# Dressing a Minibinder for Mis18-beta, One Mutant at a Time

Our target was Mis18-beta from the tree frog genus Ranoidea, possibly just one domain of it. Mis18-beta belongs to the complex that helps mark centromeres for new CENP-A.

Target sequence: MATYTVCGNEMYSLYQCKSCHSVLSEGMSLCGHNENLTVIAFLRVTSDVNMSDALEFGIDDDLEGCAFNHLTCKGCDTLIGFNLYSATRPYTHLRGLFCLLKQHLLCYLIESKTTIEGTQLQFDFTQFINGIRELKESLAKMYSRVATLTCKSKKLEQR

The binder was a minibinder of 85 residues, built mostly from four helices.

Starting binder sequence: MYFYRPKSPRELLREKFIFQLRNYLSDEELEELLDRAKAGDEEIRKLLERLFEGVSRFFGMNISEDADVLVDVLEDVVEEIKRER

Co-folded model of the target and the binder:
Amino acid sequence: MATYTVCGNEMYSLYQCKSCHSVLSEGMSLCGHNENLTVIAFLRVTSDVNMSDALEFGIDDDLEGCAFNHLTCKGCDTLIGFNLYSATRPYTHLRGLFCLLKQHLLCYLIESKTTIEGTQLQFDFTQFINGIRELKESLAKMYSRVATLTCKSKKLEQR
Amino acid sequence: MYFYRPKSPRELLREKFIFQLRNYLSDEELEELLDRAKAGDEEIRKLLERLFEGVSRFFGMNISEDADVLVDVLEDVVEEIKRER
Repeated sequence: MATYTVCGNEMYSLYQCKSCHSVLSEGMSLCGHNENLTVIAFLRVTSDVNMSDALEFGIDDDLEGCAFNHLTCKGCDTLIGFNLYSATRPYTHLRGLFCLLKQHLLCYLIESKTTIEGTQLQFDFTQFINGIRELKESLAKMYSRVATLTCKSKKLEQR
Repeated sequence: MYFYRPKSPRELLREKFIFQLRNYLSDEELEELLDRAKAGDEEIRKLLERLFEGVSRFFGMNISEDADVLVDVLEDVVEEIKRER
């Protein structure tokens, strides 16, 4: 399956409704993605996104226990995502963000004049992920040294 | 006092940075990161700066932040997490 890796140029992009091509958001507003929910998360959306006034509650799906408002495209009335009002722990960080379903999105890369389907997007976060790995290794070293010293201290106290 | 102003590139980048930290670190890891950074652990403070640079580069920005500023940002995040409990 073809994929496209998004990196350093994504702020020069437009995210459009797959059905009617209305512009729903832009790369400047991109905040990240969530693989489990298959969404791309945005800080802002355009006026072509309608947010329902009715607060919904997840019951039998991945949003169980979350409270959210549905998002629809004004151009074609398609249900395109949700805005989380409150979220369970796996999704706490998405609260307040506009989550648009990848399957309803086209991404237009302005510089390359290329359109990519939302489902083909992958996000290359390599530098950050490497930094996180180094951070976790550093945290683990400190924890291990503390555990070792505690064990030695307890042996000395018993003697 | 209510007024509206657009968010600056730096403010937007800080929001994106917070999102990525919370996406990749557990609440407990975030608290430990803060504790070590406040204690002056230079390895951790440099890593924090490089993490911010990673977010900045991903979004096509060339913005850096000093570790002291990033510790303040992290403290706000940890306080928010504690209020959610």

Both the modelled complexes and the verdicts on binding were computed from predicted structures; nothing was measured at the bench.

## The site and the starting interface

The target's site had three neighborhoods. One ran from Gly27 to Glu35, with greasy Met28, Leu30 and Cys31. The second was a stretch from Phe125 to Leu139, mixing hydrophobic residues with charged Glu134 and Lys136. The third held basic residues, including Arg44, Arg89 and Arg95.

The binder's helix 1 lay along the first neighborhood: Lys16 hydrogen-bonded to the target's backbone at Met28 and Leu30, and Phe19 sat against Cys31 and Leu97. Helices 2 and 3 covered the second, where binder Glu29 and Arg50 formed salt bridges with target Lys136 and Glu134. This design was our first reference, and every mutant was compared with the reference of its moment.

## Glu32 to Ser

Glu32, on binder helix 2, rested against the target's Leu139. The mutation put a small polar serine there.

The mutant matched the reference in silico, and the reference stayed. Ser32 made only faint contact with Leu139, and binder Arg36 lost a hydrogen bond to target Ser138. Presumably the Glu32 contact contributed little, since a charged side chain gains little from a greasy leucine.

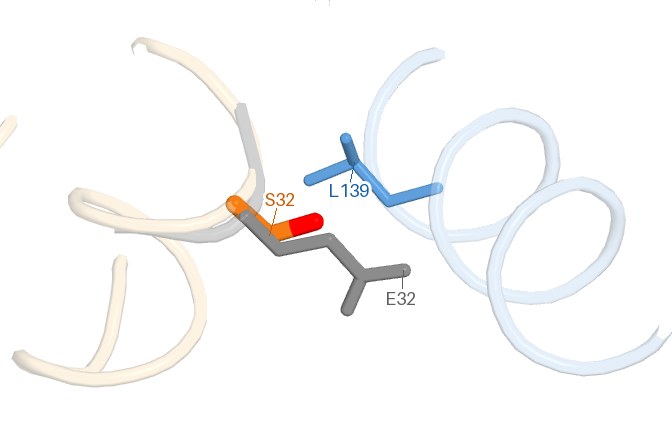
Close-up of Glu32 to Ser, with the old side chain gray, the new one orange and the target's Leu139 blue. These views use one predicted model apiece and draw its polar contacts as dashes; only those that persist from model to model count as bonds in the text.

## Lys16 to Gln, Phe19 to Arg

Both mutations fell on helix 1, at the two residues we met against Met28, Leu30, Cys31 and Leu97 of the target.

This double mutant performed on a par with the reference in silico, so neither mutation was carried forward. Gln16 kept its hydrogen bond to the backbone of Leu30. Arg19 bonded to the backbone of Met28 and lay along Leu43, but sat near the like-charged Arg44. New polar contacts may have offset the lost hydrophobic ones.

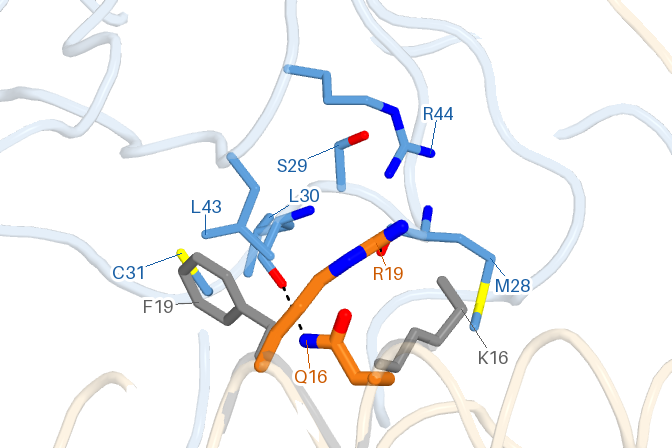
Close-up of Phe19 to Arg and Lys16 to Gln, the old binder laid onto the new pose, with target residues Met28 to Cys31, Leu43 and Arg44.

## Ile44 to Met

Ile44, on helix 3, lightly brushed the target's Leu135, Ser138 and Leu139.

The mutant came out level with the reference in silico; the reference held. Met44 made firmer contact with Leu135, while Arg36 lost its backbone hydrogen bond at Ser138 and its contact with Leu139. One hydrophobic side chain had replaced another, which may be why little changed.

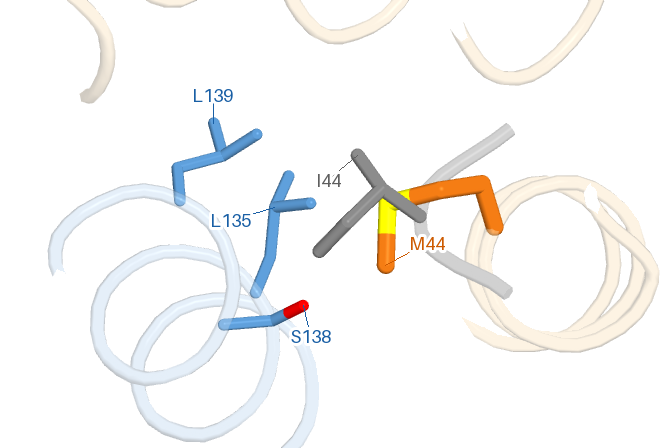
Close-up of Ile44 to Met beside the target's Leu135, Ser138 and Leu139.

## Lys16 to Leu, Leu21 to Asp, Phe58 to Asn, Glu80 to Lys

Four mutations came together. Lys16 held its backbone hydrogen bonds, and Phe58, on helix 3, lay against target Phe123, Asp124 and Phe125. Leu21 and Glu80 had no steady contact with the target.

The mutant underperformed by a wide margin in silico and was dropped. The model gave no trustworthy placement, so there were no new contacts to read. Losing the lysine's hydrogen bonds and the phenylalanine's aromatic surface may both have hurt, but the four cannot be separated.

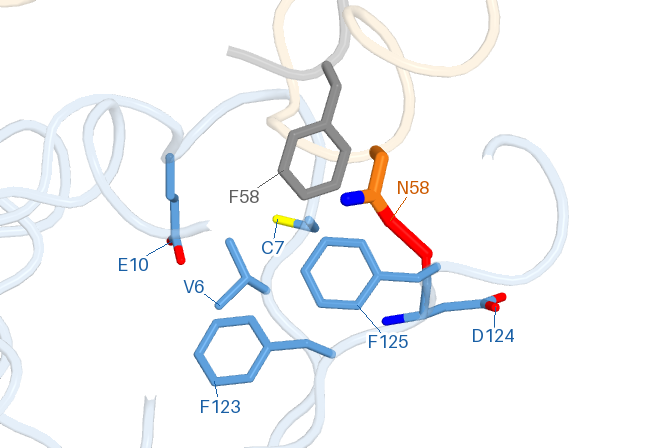
Close-up of Phe58 to Asn, with target residues Val6, Cys7, Glu10 and Phe123 to Phe125.

## Leu25 to Tyr, Glu32 to Ile

Leu25, in the loop after helix 1, touched the target's Leu135 and Lys136. Glu32 was back at its place beside Leu139.

This pair underperformed the reference in silico and was not kept. That may surprise us, because contacts were gained: Tyr25 hydrogen-bonded to the backbone of Ile132 and touched Ile132, Leu135 and Lys136, while Ile32 reached Leu139 and Tyr143. Yet Arg36 lost its hydrogen bonds to Ser138, a polar loss that may have outweighed the gains.

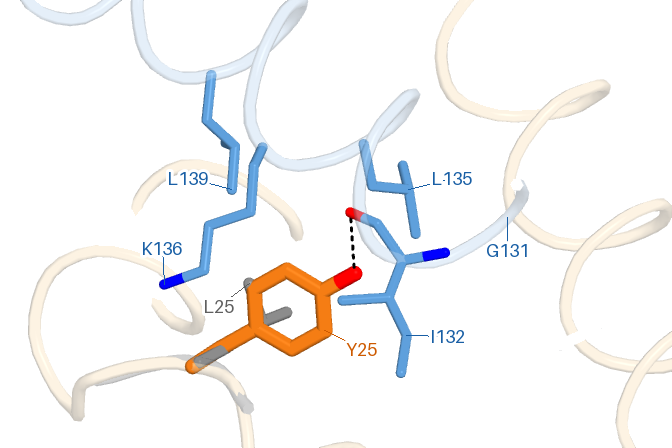
Close-up of Leu25 to Tyr, the old binder laid onto the new pose, with target residues Gly131, Ile132, Leu135, Lys136 and Leu139.

## Glu15 to Lys, Phe58 to Ile

Glu15, on helix 1, sat against the target's Leu43. Phe58 still covered Phe123, Asp124 and Phe125.

The double mutant far outperformed the reference in silico and became the new reference, carrying Lys15 and Ile58 forward. Lys15 kept the Leu43 contact; Ile58 kept only Phe125. Elsewhere, binder Tyr4 met Arg44 and Phe19 met Ala41. The contacts don't explain so large a gain, and we cannot divide the credit between the two.

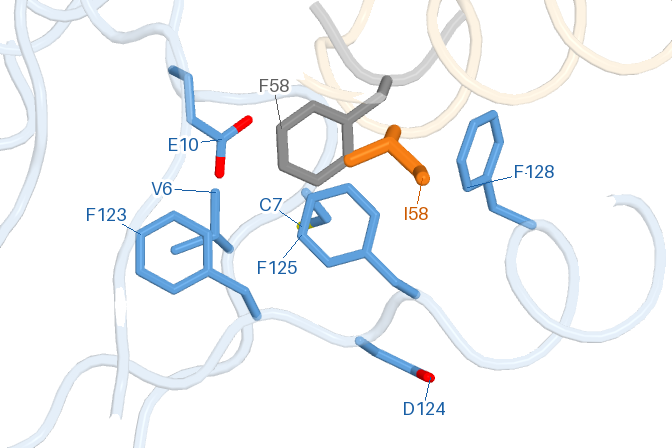
Close-up of Phe58 to Ile, with target residues Val6, Cys7, Glu10, Phe123 to Phe125 and Phe128.

## Glu32 to Ala, Gly60 to Leu

In the new reference, Glu32 touched Leu139 and Tyr143 of the target. Gly60, in the loop after helix 3, lay lightly near Gly8 and Met11.

The mutant fell far short of the reference in silico, and the reference stayed. The binder shifted on the target. Ala32 scarcely met Leu139, Leu60 found no steady partner, and Phe19 lost Ala41 and Leu94. Leucine is much bulkier than glycine, so crowding at position 60 is one possible reason.

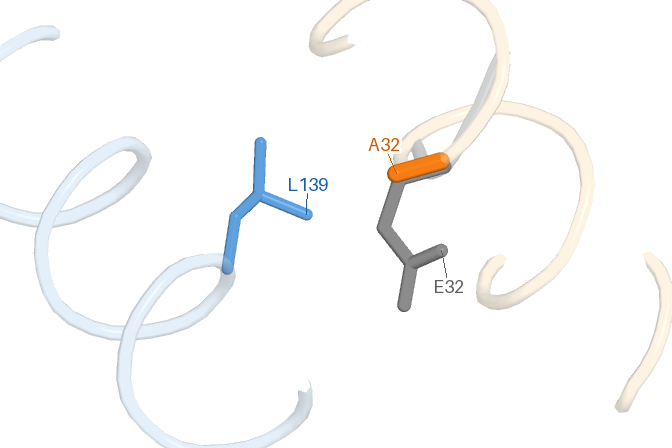
Close-up of Glu32 to Ala, the old binder laid onto the new pose, with the target's Leu139.

## Glu29 to Asp, Phe59 to Met

Glu29, on helix 2, made a salt bridge with the target's Lys136. Phe59, on helix 3, lay against Leu30.

Together these mutations underperformed the reference in silico, and neither was kept. Asp29 only grazed Lys136 and Leu139, while Met59 still covered Leu30. Aspartate has the same charge but a shorter side chain, so the lost salt bridge is a plausible cause, though the methionine may share the blame.

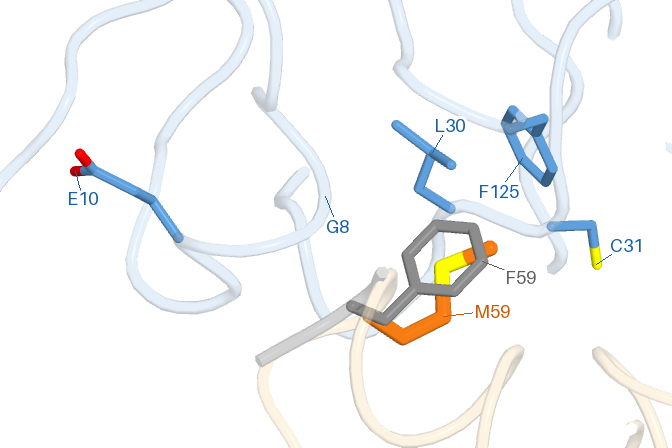
Close-up of Phe59 to Met, with target residues Gly8, Glu10, Leu30, Cys31 and Phe125.

## Met1 to Trp, Phe3 to Trp, Glu43 to Leu, Phe59 to Ile

Met1 lightly touched the target's Ser47, and Phe3 had no steady contact. Glu43, on helix 3, hydrogen-bonded to Ser138, and Phe59 again covered Leu30.

The mutant underperformed heavily in silico and was set aside. Trp1 spread over Glu26, Arg44, Val45 and Thr46, and Trp3 reached Met51 and Phe98. But Leu43 only skimmed Ser138, and Ile59 lost Leu30 for faint contact with Gly8 and Met11. Leucine's side chain cannot hydrogen-bond, which may be part of the cost.

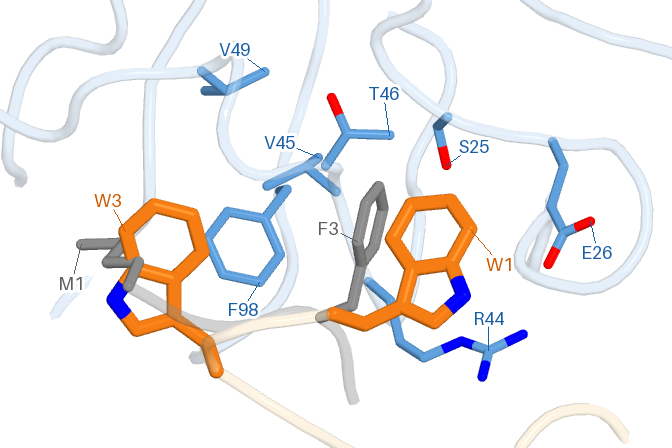
Close-up of Met1 to Trp and Phe3 to Trp, the old binder laid onto the new pose, with target residues Ser25, Glu26, Arg44 to Thr46, Val49 and Phe98.

## Lys16 to Tyr, Phe19 to His, Leu25 to Ile, Arg36 to Lys

Lys16 held the backbone at Met28 and Leu30. Phe19 was buried among target residues Cys31, Gly32, Ala41, His93, Leu94 and Leu97. Leu25 met Ile132 and Lys136, and Arg36 lay on Leu139 and Met142.

In silico, the reference beat this mutant by a long way, and stayed. The pose moved. Tyr16 touched Met11 and Met28 and kept one backbone hydrogen bond, at Leu30. His19 bonded to Arg44 and the Met28 backbone, Ile25 met Leu135, and Lys36 kept only Met142. Exchanging phenylalanine for the more polar histidine probably cost hydrophobic contact, but four changes are tangled here.

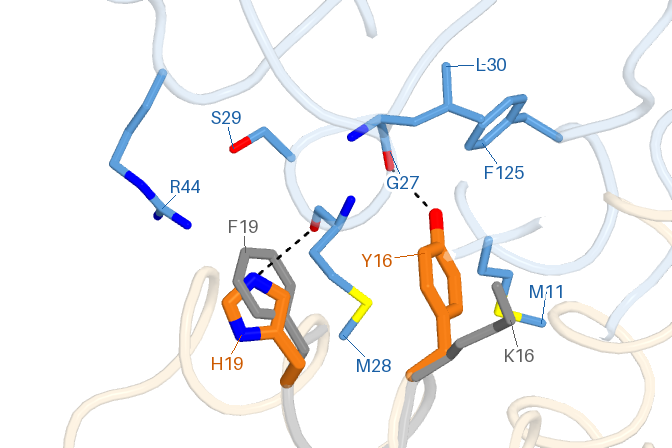
Close-up of Phe19 to His and Lys16 to Tyr, the old binder laid onto the new pose, with target residues Met11, Gly27 to Leu30, Arg44 and Phe125.

## Glu43 to Tyr

This was a single mutation at Glu43, the residue hydrogen-bonded to the target's Ser138.

The mutant equalled the reference in silico, and the reference was unchanged. Tyr43 hydrogen-bonded to Glu134 and lay against Glu134 and Ser138. Tyrosine can hydrogen-bond too, so one polar contact probably stood in for another.

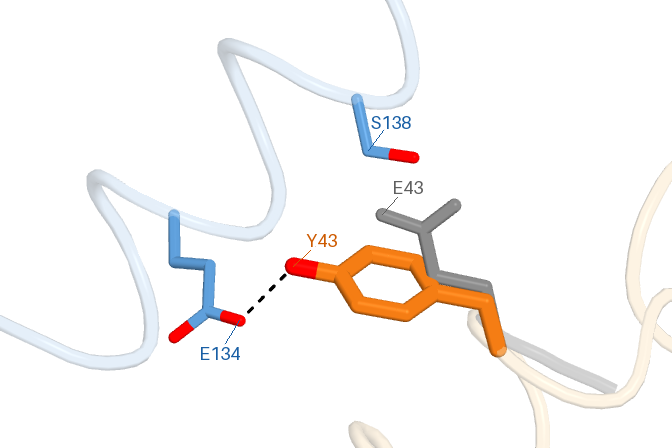
Close-up of Glu43 to Tyr beside the target's Glu134 and Ser138.

## Lys16 to Phe, Asp41 to Met, Glu43 to His, Gly60 to Leu

Lys16 and Glu43 held their usual hydrogen bonds. Asp41, in the loop before helix 3, grazed the target's Met142, and Gly60 lay near Gly8 and Met11.

The mutant underperformed drastically in silico and went no further. The binder shifted again. Phe16 touched Leu30, Met41 met Met142, His43 hardly reached Ser138, and Leu60 met Thr5. Phe19 lost Gly32, Ala41 and His93. Phenylalanine could not replace the lysine's hydrogen bonds, one likely cost among several.

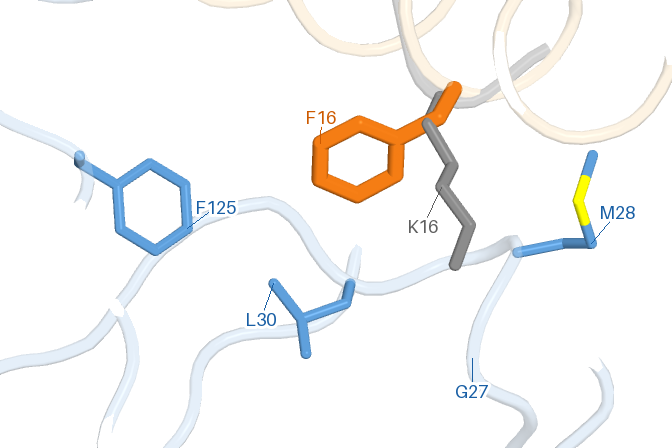
Close-up of Lys16 to Phe, the old binder laid onto the new pose, with target residues Gly27, Met28, Leu30 and Phe125.

## Glu84 to Tyr

Glu84, on helix 4, formed a salt bridge with the target's Arg95.

The mutant ran even with the reference in silico, and the reference remained. Tyr84 still lay against Arg95, without the salt bridge. Binder Glu28 gained one with Arg89, while Tyr4 lost Arg44. An aromatic ring can sit well against arginine, which may have balanced the lost charge pairing.

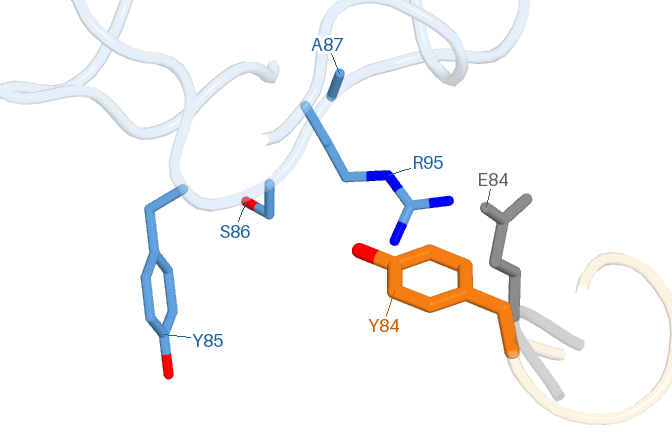
Close-up of Glu84 to Tyr, with target residues Tyr85, Ser86, Ala87 and Arg95.

## Tyr2 to Phe, Leu21 to Lys, Tyr24 to Asn, Phe59 to Trp

Tyr2 brushed the target's Val45, and Leu21 brushed Phe128 and Ile132. Tyr24, at the end of helix 1, lay against Phe128, Ile129 and Ile132, and its backbone hydrogen-bonded to Lys136. Phe59 covered Leu30.

The mutant trailed the reference badly in silico and was discarded. Again, the model offered no dependable placement. Asparagine and lysine facing that hydrophobic patch are the likeliest trouble, though this mutant cannot prove it.

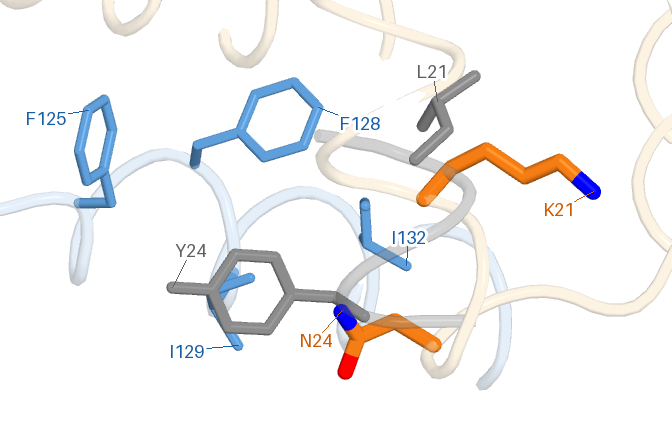
Close-up of Tyr24 to Asn and Leu21 to Lys, with target residues Phe125, Phe128, Ile129 and Ile132.

## Lys15 to His

Here Lys15, the residue lying against the target's Leu43, changed alone.

The mutant outperformed the reference in silico, and His15 was carried into a new reference. It kept the Leu43 contact; nearby, Phe3 took up contact with Arg44 as Tyr4 let go. Histidine usually carries less positive charge than lysine, which may suit a spot next to Arg44.

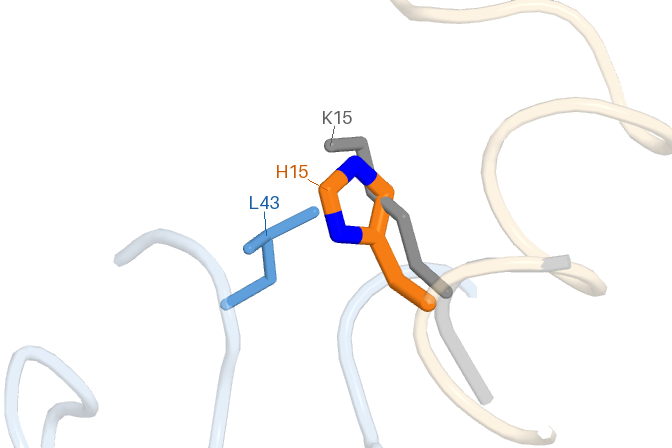
Close-up of Lys15 to His beside the target's Leu43.

## Met1 to Trp, Leu25 to Asp, Glu43 to Tyr, Arg50 to Asn

Met1 now touched the target's Val23 and Thr46. Leu25 met Ile132, Leu135 and Lys136, Glu43 lay lightly by Ser138, and Arg50 held its salt bridge with Glu134.

The mutant underperformed by a large margin in silico, leaving the reference in place. No reliable pose emerged. Asp25 put a charge among hydrophobic residues, and Asn50 could not form a salt bridge; either may have contributed.

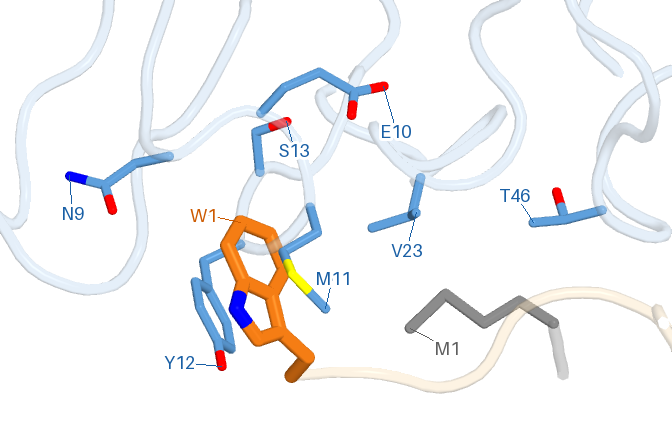
Close-up of Met1 to Trp, the variant laid onto the earlier design's pose, with target residues Asn9 to Ser13, Val23 and Thr46.

## Phe3 to Tyr, Lys7 to Asn, Asn23 to Lys, Gly54 to Leu

Phe3 lay against the target's Glu26, Arg44, Val45 and Thr46, and Lys7 against Leu43. Asn23, on helix 1, hydrogen-bonded to His93. Gly54, on helix 3, had no steady contact.

The mutant outperformed the reference in silico, and all four mutations were carried forward. Tyr3 lost its steady contacts, but Asn7 hydrogen-bonded to Arg44. Lys23 formed a salt bridge with Glu35 and hydrogen-bonded to the backbone of His33, and Leu54 covered Gln127 and Phe128. The new charge pairing and hydrophobic contact probably helped, though no single mutation was isolated.

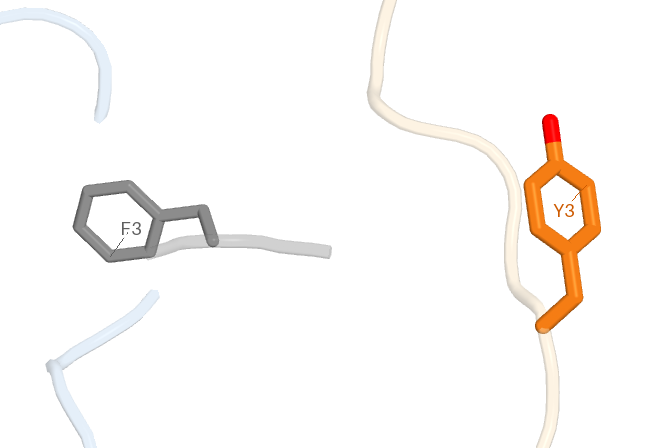
Close-up of Phe3 to Tyr, the old binder laid onto the new pose, with no target residue close enough to be drawn.

## The final design

That last mutant was the overall best, and it far outperformed the starting design in silico. It differed by Tyr3, Asn7, His15, Lys23, Leu54 and Ile58.

Final binder sequence: MYYYRPNSPRELLRHKFIFQLRKYLSDEELEELLDRAKAGDEEIRKLLERLFELVSRIFGMNISEDADVLVDVLEDVVEEIKRER

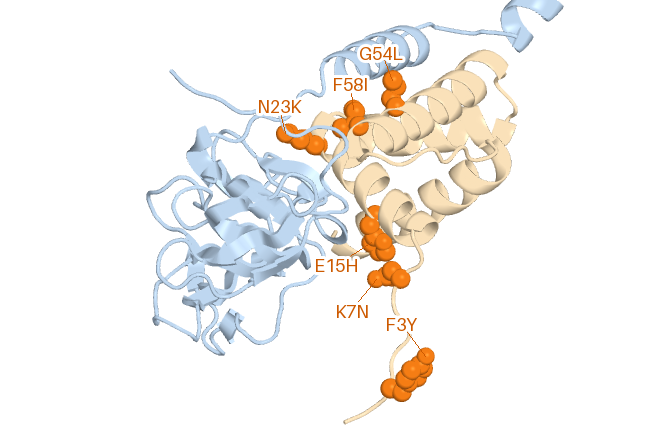
The whole final complex, target pale blue and binder pale orange, with the side chains that differ from the start as orange spheres.

## What this target wants from a binder

The predictions favor a greasy core with polar anchors around it. On helix 1, Phe19 fills the pocket around Cys31 and Leu97, and Lys16 holds the backbone at Gly27, Met28 and Leu30. Glutamine at 16 with arginine at 19 was tolerated in the starting design; every mutant with a hydrophobic or aromatic residue at 16 did far worse, always in company.

Against the target's Phe125 to Leu139 stretch, they favor hydrophobic side chains at binder positions 24, 25, 47, 51, 54, 55 and 58. Polar or charged replacements at 24, 25 and 58 appeared only in mutants that failed badly, again with other changes. Phe59 was never improved on.

For charge, they favor Lys23 facing Glu35, Arg50 facing Glu134, and acids at 28, 80 and 84 facing Arg89 and Arg95, though Tyr84 did as well. Position 43 accepted tyrosine alone, and position 32 accepted serine. At position 15, beside Leu43, histidine is the clearest single gain.

What they advise against, more tentatively, is bulk at Gly60 and tryptophan at Met1: both appeared only in crowded mutants that fell far behind.